Target: bacterial universal stress protein.

Target sequence: MRVQYILVPVDFSPDAEQALDDAIALGQVFQARLSLLHVVSLPGFTEVNLSAYSQKLENSARQQMETYQQRVTHAGLPSETQVIHGDPYRSIVQAATDQPVDLIIMGTHGRTGIPHLLIGSVAERVVRLAPCPVLVTRCPKDQAPLQVGGVPS

Starting binder: MKKIKTFKIKEEDLDIEALKEILKNGEIEIYYTEEQKEQNEELIALLLLAGAELNKEVPFKFVIKDLGEEKKIKAKIRKEGDEIVIEYEEE

A model of the two together, with the target as the first chain:
């Protein structure tokens, strides 16, 4: 089955930038539609009125999503954007369940910045619960490992 | 026992330059169940082909969703006329 519908959860971090680049490139191979999703979640340290603060975050996210969508449009792909409130991994899994998503492409880490964690907590949860394959993108940290996908033996 | 899968791709149908760019930009890991693996064999085969054509020492990993173990994939790639044949097994 060809990949026709790609969900791209984004939090506007550098890993999300990489995931978007990979999603655009893969989308061009399959001529797939991209669904860009940002989940507004509660800040961990704030004691402000959560309803008003969440609205500010939503408005900022919509502006940033417009920039991301312009990159997808420039690449010649159809896309849509969503900004929703909720728990990130639950919202991502629900979106992939409610839509005909063939593949999720997301970054390894979000904004938390835990440097030697192999996979972030949101991505790990999405991988476990998603109804479709999940491609996790990470930036290279070192030179090539010893093995490649094509093996002579 | 290991399964051997054979996947044939017509060379003229490939747009591997975009796939090569994905592999150049970083490491990727694809997570899927055994059921999803069979449904996504085209994606797997194309990524293996792009990696092999780069003659790249920077691999990509396939990780099965139960997350208990990483699995290495051994693949052999050859041309048969106008088709590229990919044989692979998990281990």
């Amino acid at each position: 089955m060809r990949v026709q519908y790609i969900l791209v959860p984004v939090d506007f971090s550098p890993d999300a930038e990489q995931a978007l680049d990979d999603a655009i490139a893969l989308g061009q191979v399959f001529q797939a539609r991209l669904s860009l999703l940002h989940v507004v979640s509660l800040p961990g340290f704030t004691e402000v009125n959560l309803s008003a603060y969440s609205q500010k975050l939503e408005n900022s996210a919509r502006q940033q999503m417009e920039t991301y969508q312009q990159r997808v449009t420039h690449a010649g792909l159809p896309s849509e954007t969503q900004v929703i409130h909720g728990d990130p991994y639950r919202s991502i899994v629900q979106a992939a369940t409610d839509q005909p998503v063939d593949l999720i492409i997301m970054g390894t880490h979000g904004r938390t910045g835990i440097p030697h964690l192999l996979i972030g907590s949101v991505a790990e949860r999405v991988v476990r619960l998603a109804p479709c394959p999940v491609l996790v993108t990470r930036c290279p940290k070192d030179q090539a490992p010893l093995q490649v996908g094509g093996v002579p033996s | 026992m290991k399964k051997i899968k054979t996947f044939k791709i017509k060379e003229e149908d490939l747009d591997i330059e975009a796939l090569k760019e994905i592999l150049k930009n970083g490491e990727i890991e694809i997570y899927y169940t055994e059921e999803q693996k069979e449904q996504n064999e085209e994606l797997i085969a194309l990524l293996l082909l792009a990696g092999a054509e780069l003659n790249k020492e920077v691999p990509f990993k396939f990780v099965i969703k139960d997350l208990g173990e990483e699995k290495k994939i051994k693949a052999k790639i050859r041309k048969e006329g106008d088709e590229i044949v990919i044989e692979y097994e998990e281990e």

All structures and changes in binding described here are computed predictions, not measurements.

## Candidate 1: Y31I

Y31I replaces an aromatic residue in the binder's second strand with a smaller, branched one. The starting design, which is the first incumbent, cannot be placed reliably on the target, so Y31 has no assignable contacts.

With this mutation, the complex is predicted to form less readily. The candidate has no reliable placement either, so contacts cannot explain the difference. Y31 stays.

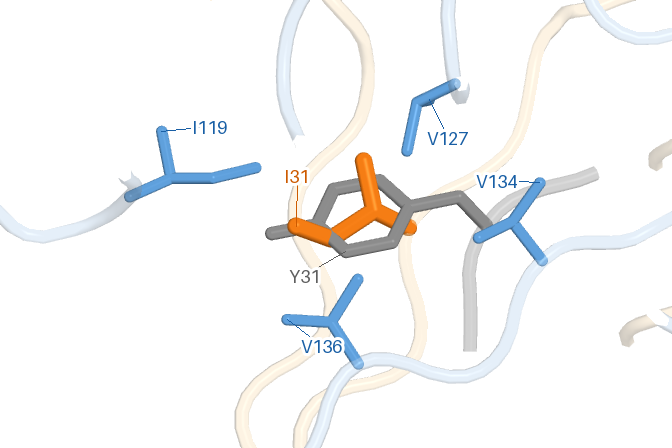
Y31I near target I119, V127, V134 and V136, with the old side chain gray, the new one orange and target residues blue. Dashes in these pictures mark polar contacts in a single prediction; the description keeps to bonds found in a majority of the models.

## Candidate 2: Q36N, K56M

Q36N shortens an amide side chain in the binder's second helix, and K56M removes a positive charge from a loop. Neither original residue has a known partner on the target.

Predicted affinity stands below that of the incumbent. The binding mode is still unresolved, and the effects of the two mutations cannot be separated. Both are dropped.

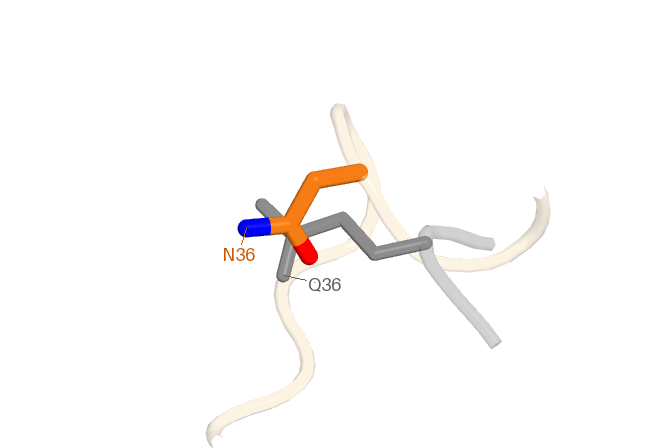
Q36N, with the old binder laid onto the new pose and no target residue close enough to draw.

## Candidate 3: L67F

L67F puts an aromatic ring in place of a binder loop leucine, whose contacts are likewise undefined.

The modeled complex suggests that the mutation tightens binding, and this candidate becomes the incumbent. The binder now has a defined position on the target, yet F67 makes no consistent contact with it. Any benefit is presumably indirect.

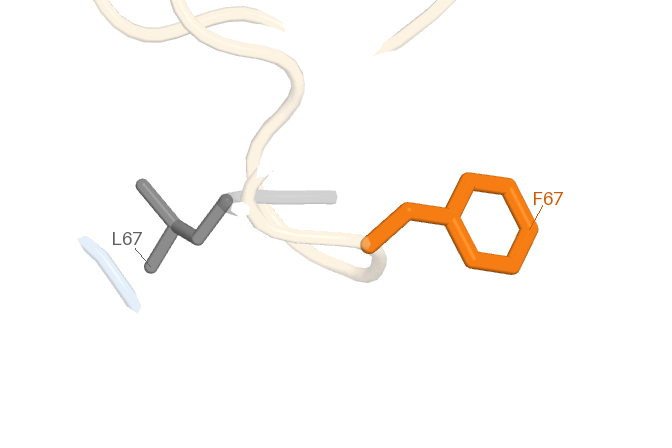
L67F, with the old binder laid onto the new pose and no target residue within drawing range.

## Candidate 4: L46I

L46I moves the branch point of a side chain in the binder's second helix closer to the backbone. L46 rests against target F30.

The prediction places this candidate above the incumbent, and L46I is carried forward. I46 touches both V29 and F30 on a target helix. Nearby, binder L43 gains target V3 and loses L26, while binder A18 eases away from target A25. Isoleucine probably fits this hydrophobic patch better, with the same volume in a different shape.

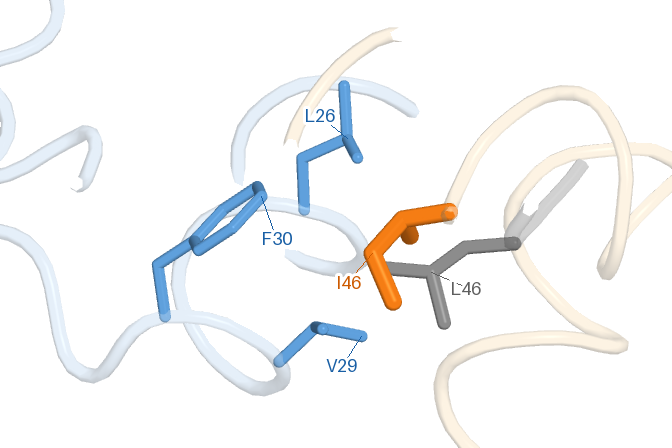
L46I beside target L26, V29 and F30.

## Candidate 5: I46T, L47R

Two neighbors in the binder's second helix become more polar through I46T and L47R. I46 lies against target V29 and F30, and L47 against target L135.

What follows for predicted binding is severe impairment. The model no longer settles on a binding mode, and both mutations are rejected. A hydroxyl and a charge are costly to bury against nonpolar side chains, which likely explains the loss, though either could be mainly responsible.

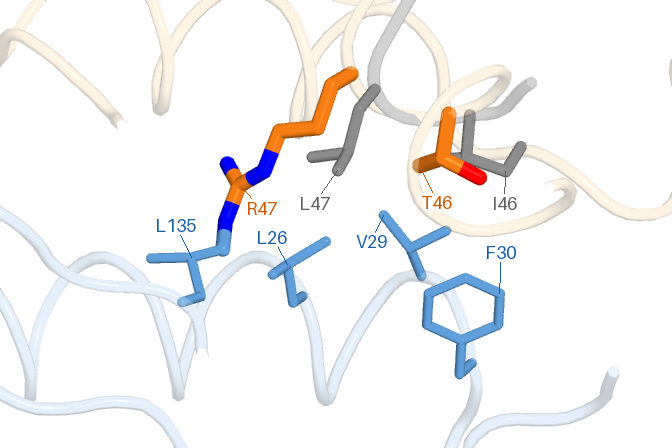
I46T and L47R with target L26, V29, F30 and L135.

## Candidate 6: E42I, L47M

In the same binder helix, E42I removes an acid that contacts target R2 and F30. L47M puts a more flexible hydrophobic chain in place of the leucine touching target L135.

If the binder takes both mutations, its complex is expected to form far less readily. No dependable placement remains, and the incumbent stays. Losing a negative charge near target R2 may hurt, as may losing leucine's branched shape, but this pair does not distinguish the two.

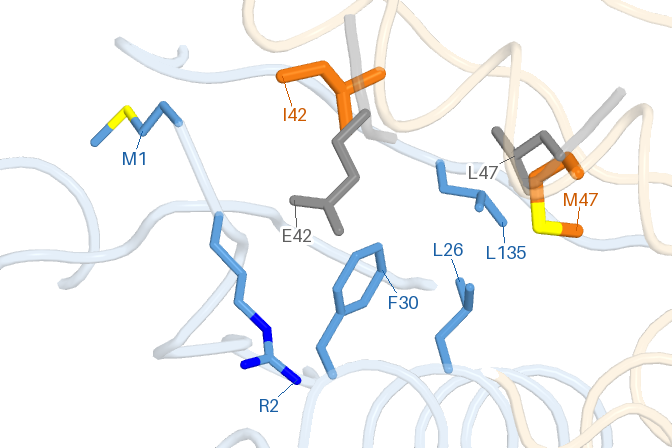
E42I and L47M, laid onto the earlier design's pose, with target M1, R2, L26, F30 and L135.

## Candidate 7: K24H, E29S, K65I

K24H alters a residue in the binder's first helix that has no lasting target contact. E29S alters a second-strand residue whose backbone hydrogen-bonds to that of target V136. K65I replaces a loop lysine that lies against target V127 and hydrogen-bonds to the backbone of V127, A130 and C132.

Computed affinity falls far below the incumbent's, and the binder's position becomes uncertain. K65I is a plausible cause: lysine's amino group can donate hydrogen bonds to backbone carbonyls, whereas isoleucine's side chain cannot. Serine could in principle keep the backbone bond at position 29. No mutation is isolated, and none is kept.

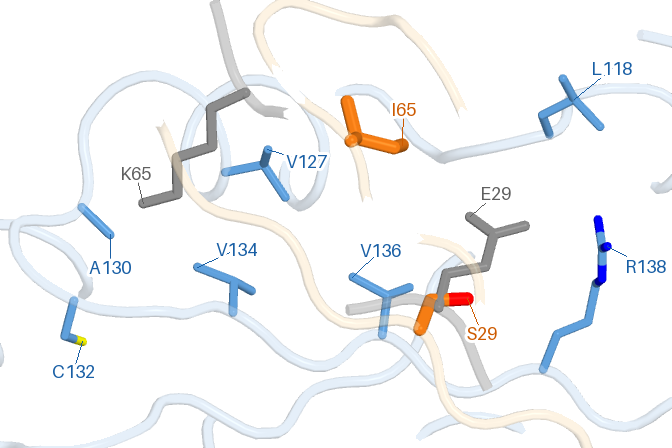
K65I and E29S with target residues including V127, A130, C132 and V136.

## Candidate 8: E27I, I28V, L47F

E27I and I28V change the binder's second strand, and L47F enlarges a side chain in its second helix. E27 pairs with target R138 through both a backbone hydrogen bond and a salt bridge. I28 touches target L135 and T137, and L47 also meets L135.

The model suggests that these mutations greatly loosen binding, and they are discarded. Without a trustworthy pose, the reasons are inferred. Isoleucine cannot form the salt bridge, and shrinking one partner of target L135 while enlarging another may spoil the fit around it.

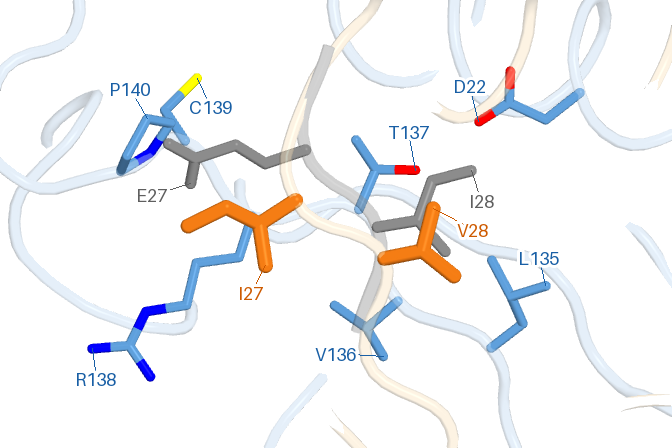
E27I and I28V with target D22 and the stretch from L135 to P140.

## Candidate 9: A18Q, E27R, Y31F

A18Q lengthens a residue in the binder's first helix that only grazes target A25, Q28 and V29. E27R reverses the charge facing target R138. Y31F removes the hydroxyl from a ring that sits against target I119, V127 and V136, at a position whose backbone bonds to V134.

This candidate is predicted to rank far below the incumbent, which stays. It does retain a defined pose. Binder Q18 touches target A25 and hydrogen-bonds to Q28, and F31 keeps the tyrosine's contacts. Elsewhere, binder Q36 gains a bond to the target A130 backbone, and binder E42 loses target F30.

R27 keeps the backbone bond and still touches target R138, but the salt bridge is gone. Putting two positive charges together is the likeliest explanation, although the other mutations may contribute.

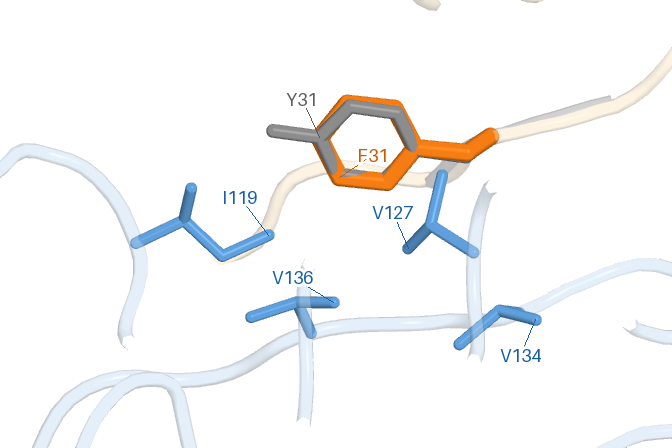
Y31F among target I119, V127, V134 and V136.

## Candidate 10: A18P, L43A

A18P puts proline into the binder's first helix, where alanine brushes target A25, Q28 and V29. L43A trims a second-helix leucine that contacts target V3, F30 and L103.

The predicted consequence is a large impairment of binding. The pose becomes unreliable, and neither mutation is retained. Proline lacks the backbone NH used in helical hydrogen bonding, while alanine at 43 probably leaves a hydrophobic gap. Either could account for the result.

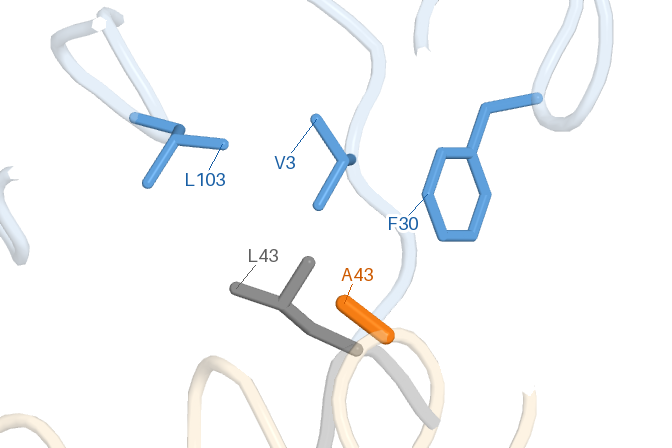
L43A with target V3, F30 and L103.

## Candidate 11: G26L, Y32V, N40F

G26L adds a side chain to a binder loop that lightly touches target R138 and P140. Y32V shrinks a second-strand residue lying on target P133, and N40F enlarges a second-helix residue that just reaches the same proline.

With these mutations, the complex is predicted to form much less readily. No clear binding mode emerges, and the incumbent is unchanged. Glycine may allow a turn that leucine strains, valine gives up a ring against the proline, and phenylalanine may be too bulky at 40. These possibilities remain unresolved.

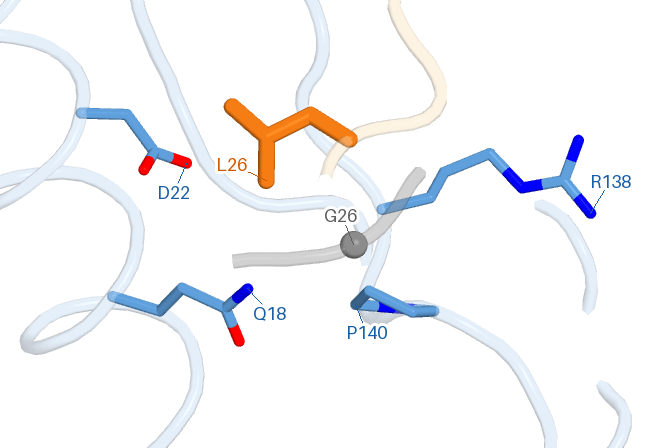
G26L near target Q18, D22, R138 and P140.

## Candidate 12: I30L, N40I

I30L reshapes a residue in the binder's second strand that has only glancing contact with target P133, V134 and L135. N40I makes the helix residue at the edge of target P133 nonpolar.

Predicted affinity stands above that of the incumbent, and both mutations are carried forward. L30 now packs against target L135 and I40 against P133, while binder L43 shifts from target V3 to L26. Closer hydrophobic packing probably explains the gain, though the credit cannot be divided between the two.

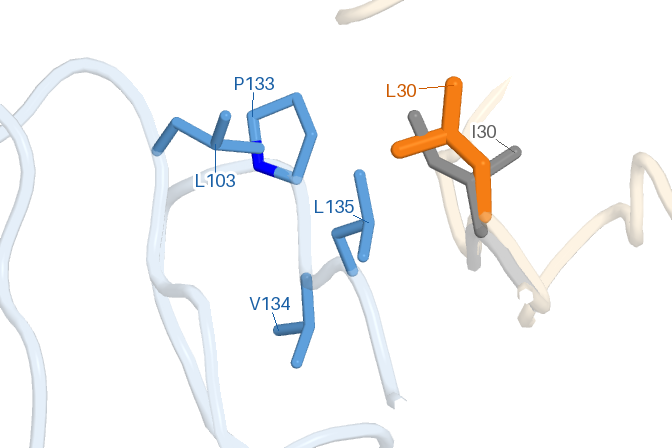
I30L with target L103, P133, V134 and L135.

## Candidate 13: I28M, Y31G

Both mutations fall in the binder's second strand. I28M unbranches a side chain touching target L135. Y31G removes the ring lying on target V127 and V136, where the binder backbone also bonds to V134.

The modeling points to much looser binding and leaves the pose undetermined, so both are dropped. Glycine offers no side-chain packing and tends to destabilize strands, making Y31G a likely contributor. That fits the earlier predicted loss with Y31I, but methionine may also play a part.

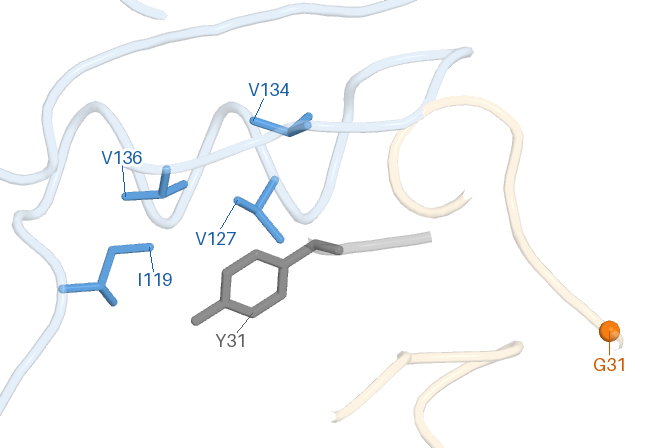
Y31G, laid onto the earlier design's pose, with target I119, V127, V134 and V136.

## Candidate 14: D13R, I22V, I64E

D13R reverses a charge in a binder loop, and I64E adds one to the third strand. Neither original residue touches the target consistently. I22V shortens a first-helix side chain resting on target A25 and L26.

The prediction puts this candidate above the incumbent, and all three mutations are kept. R13 and E64 make no stable target contact. V22 packs against target D21 and A25, and its backbone hydrogen-bonds to target Q18. Binder I9, L19 and L23 gain contacts with target M1, A25 and D22, respectively. Binder E42 loses its salt bridge to target R2 and its contact with F30, and binder K65 loses its bond to target C132.

The smaller valine may let the first helix settle closer, but indirect effects of the charge changes cannot be excluded.

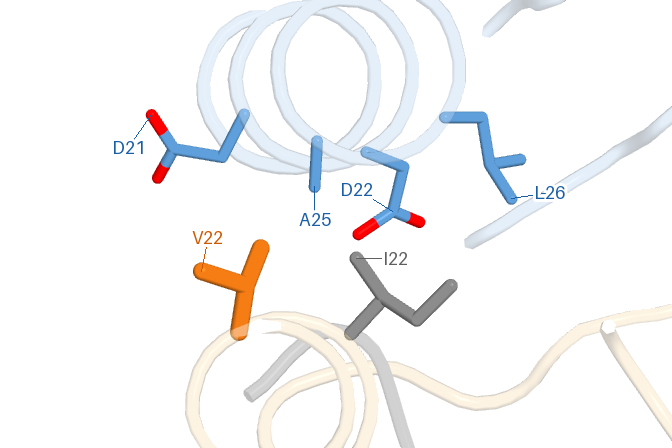
I22V beside target D21, D22, A25 and L26.

## Candidate 15: N55G, F67L

N55G removes a binder loop side chain, and F67L restores the starting leucine. Neither N55 nor F67 has a persistent target contact.

What follows for predicted binding is essentially no net effect, and the incumbent stays. The new residues also make no steady contact, though binder I9 loses target M1 and binder E42 loses a hydrogen bond to the target R2 backbone. F67 appears dispensable by this stage, unless N55G offsets its removal.

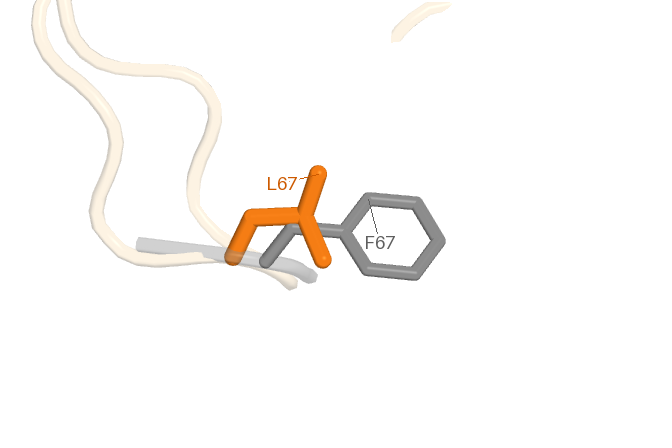
F67L, with no target residue near enough to be drawn.

## Final design

The best design is candidate 14, which carries D13R, I22V, I30L, N40I, L46I, I64E and L67F. It is predicted to bind far better than the start, with a confidently modeled interface.

Final sequence: MKKIKTFKIKEERLDIEALKEVLKNGEIELYYTEEQKEQIEELIAILLLAGAELNKEVPFKFVEKDFGEEKKIKAKIRKEGDEIVIEYEEE

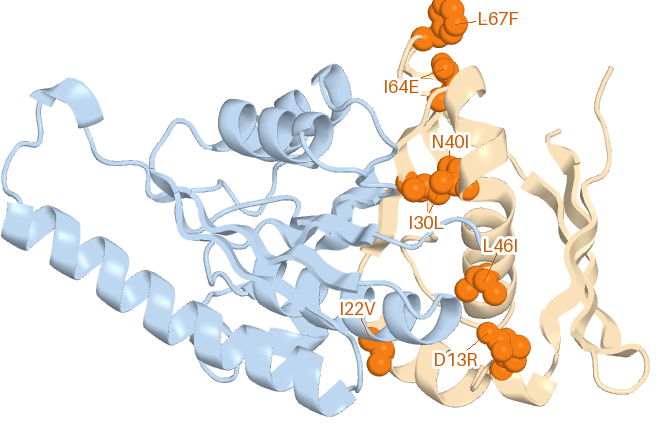
The whole final complex, with the target pale blue, the binder pale orange and side chains that differ from the start as orange spheres.

## What the target wants

The predictions favor a binder strand that pairs with the target's V134–R138 strand, through backbone bonds from binder E27, E29 and Y31. Along it, they favor an acid at 27 facing target R138, aliphatic residues at 28 and 30 against L135, and tyrosine at 31 over V127 and V136.

Binder Y32, Q36 and I40 surround target P133, and binder L43 and I46 cover the hydrophobic patch of target L26, V29, F30 and L103. Medium-sized aliphatic side chains suit 40, 43 and 46. Binder L19, V22 and L23 lie along the target helix from D21 to V29. The favored design also has polar anchors: binder E38 forms a salt bridge with target R2, and binder K65 bonds to the backbone of target V127 and A130.

The predictions argue against a positive charge at 27, polar residues at 46 and 47, truncation at 31 or 43, proline in the first helix, and loss of the lysine at 65. Most of these warnings come from combined mutations, so they are less certain for any single position.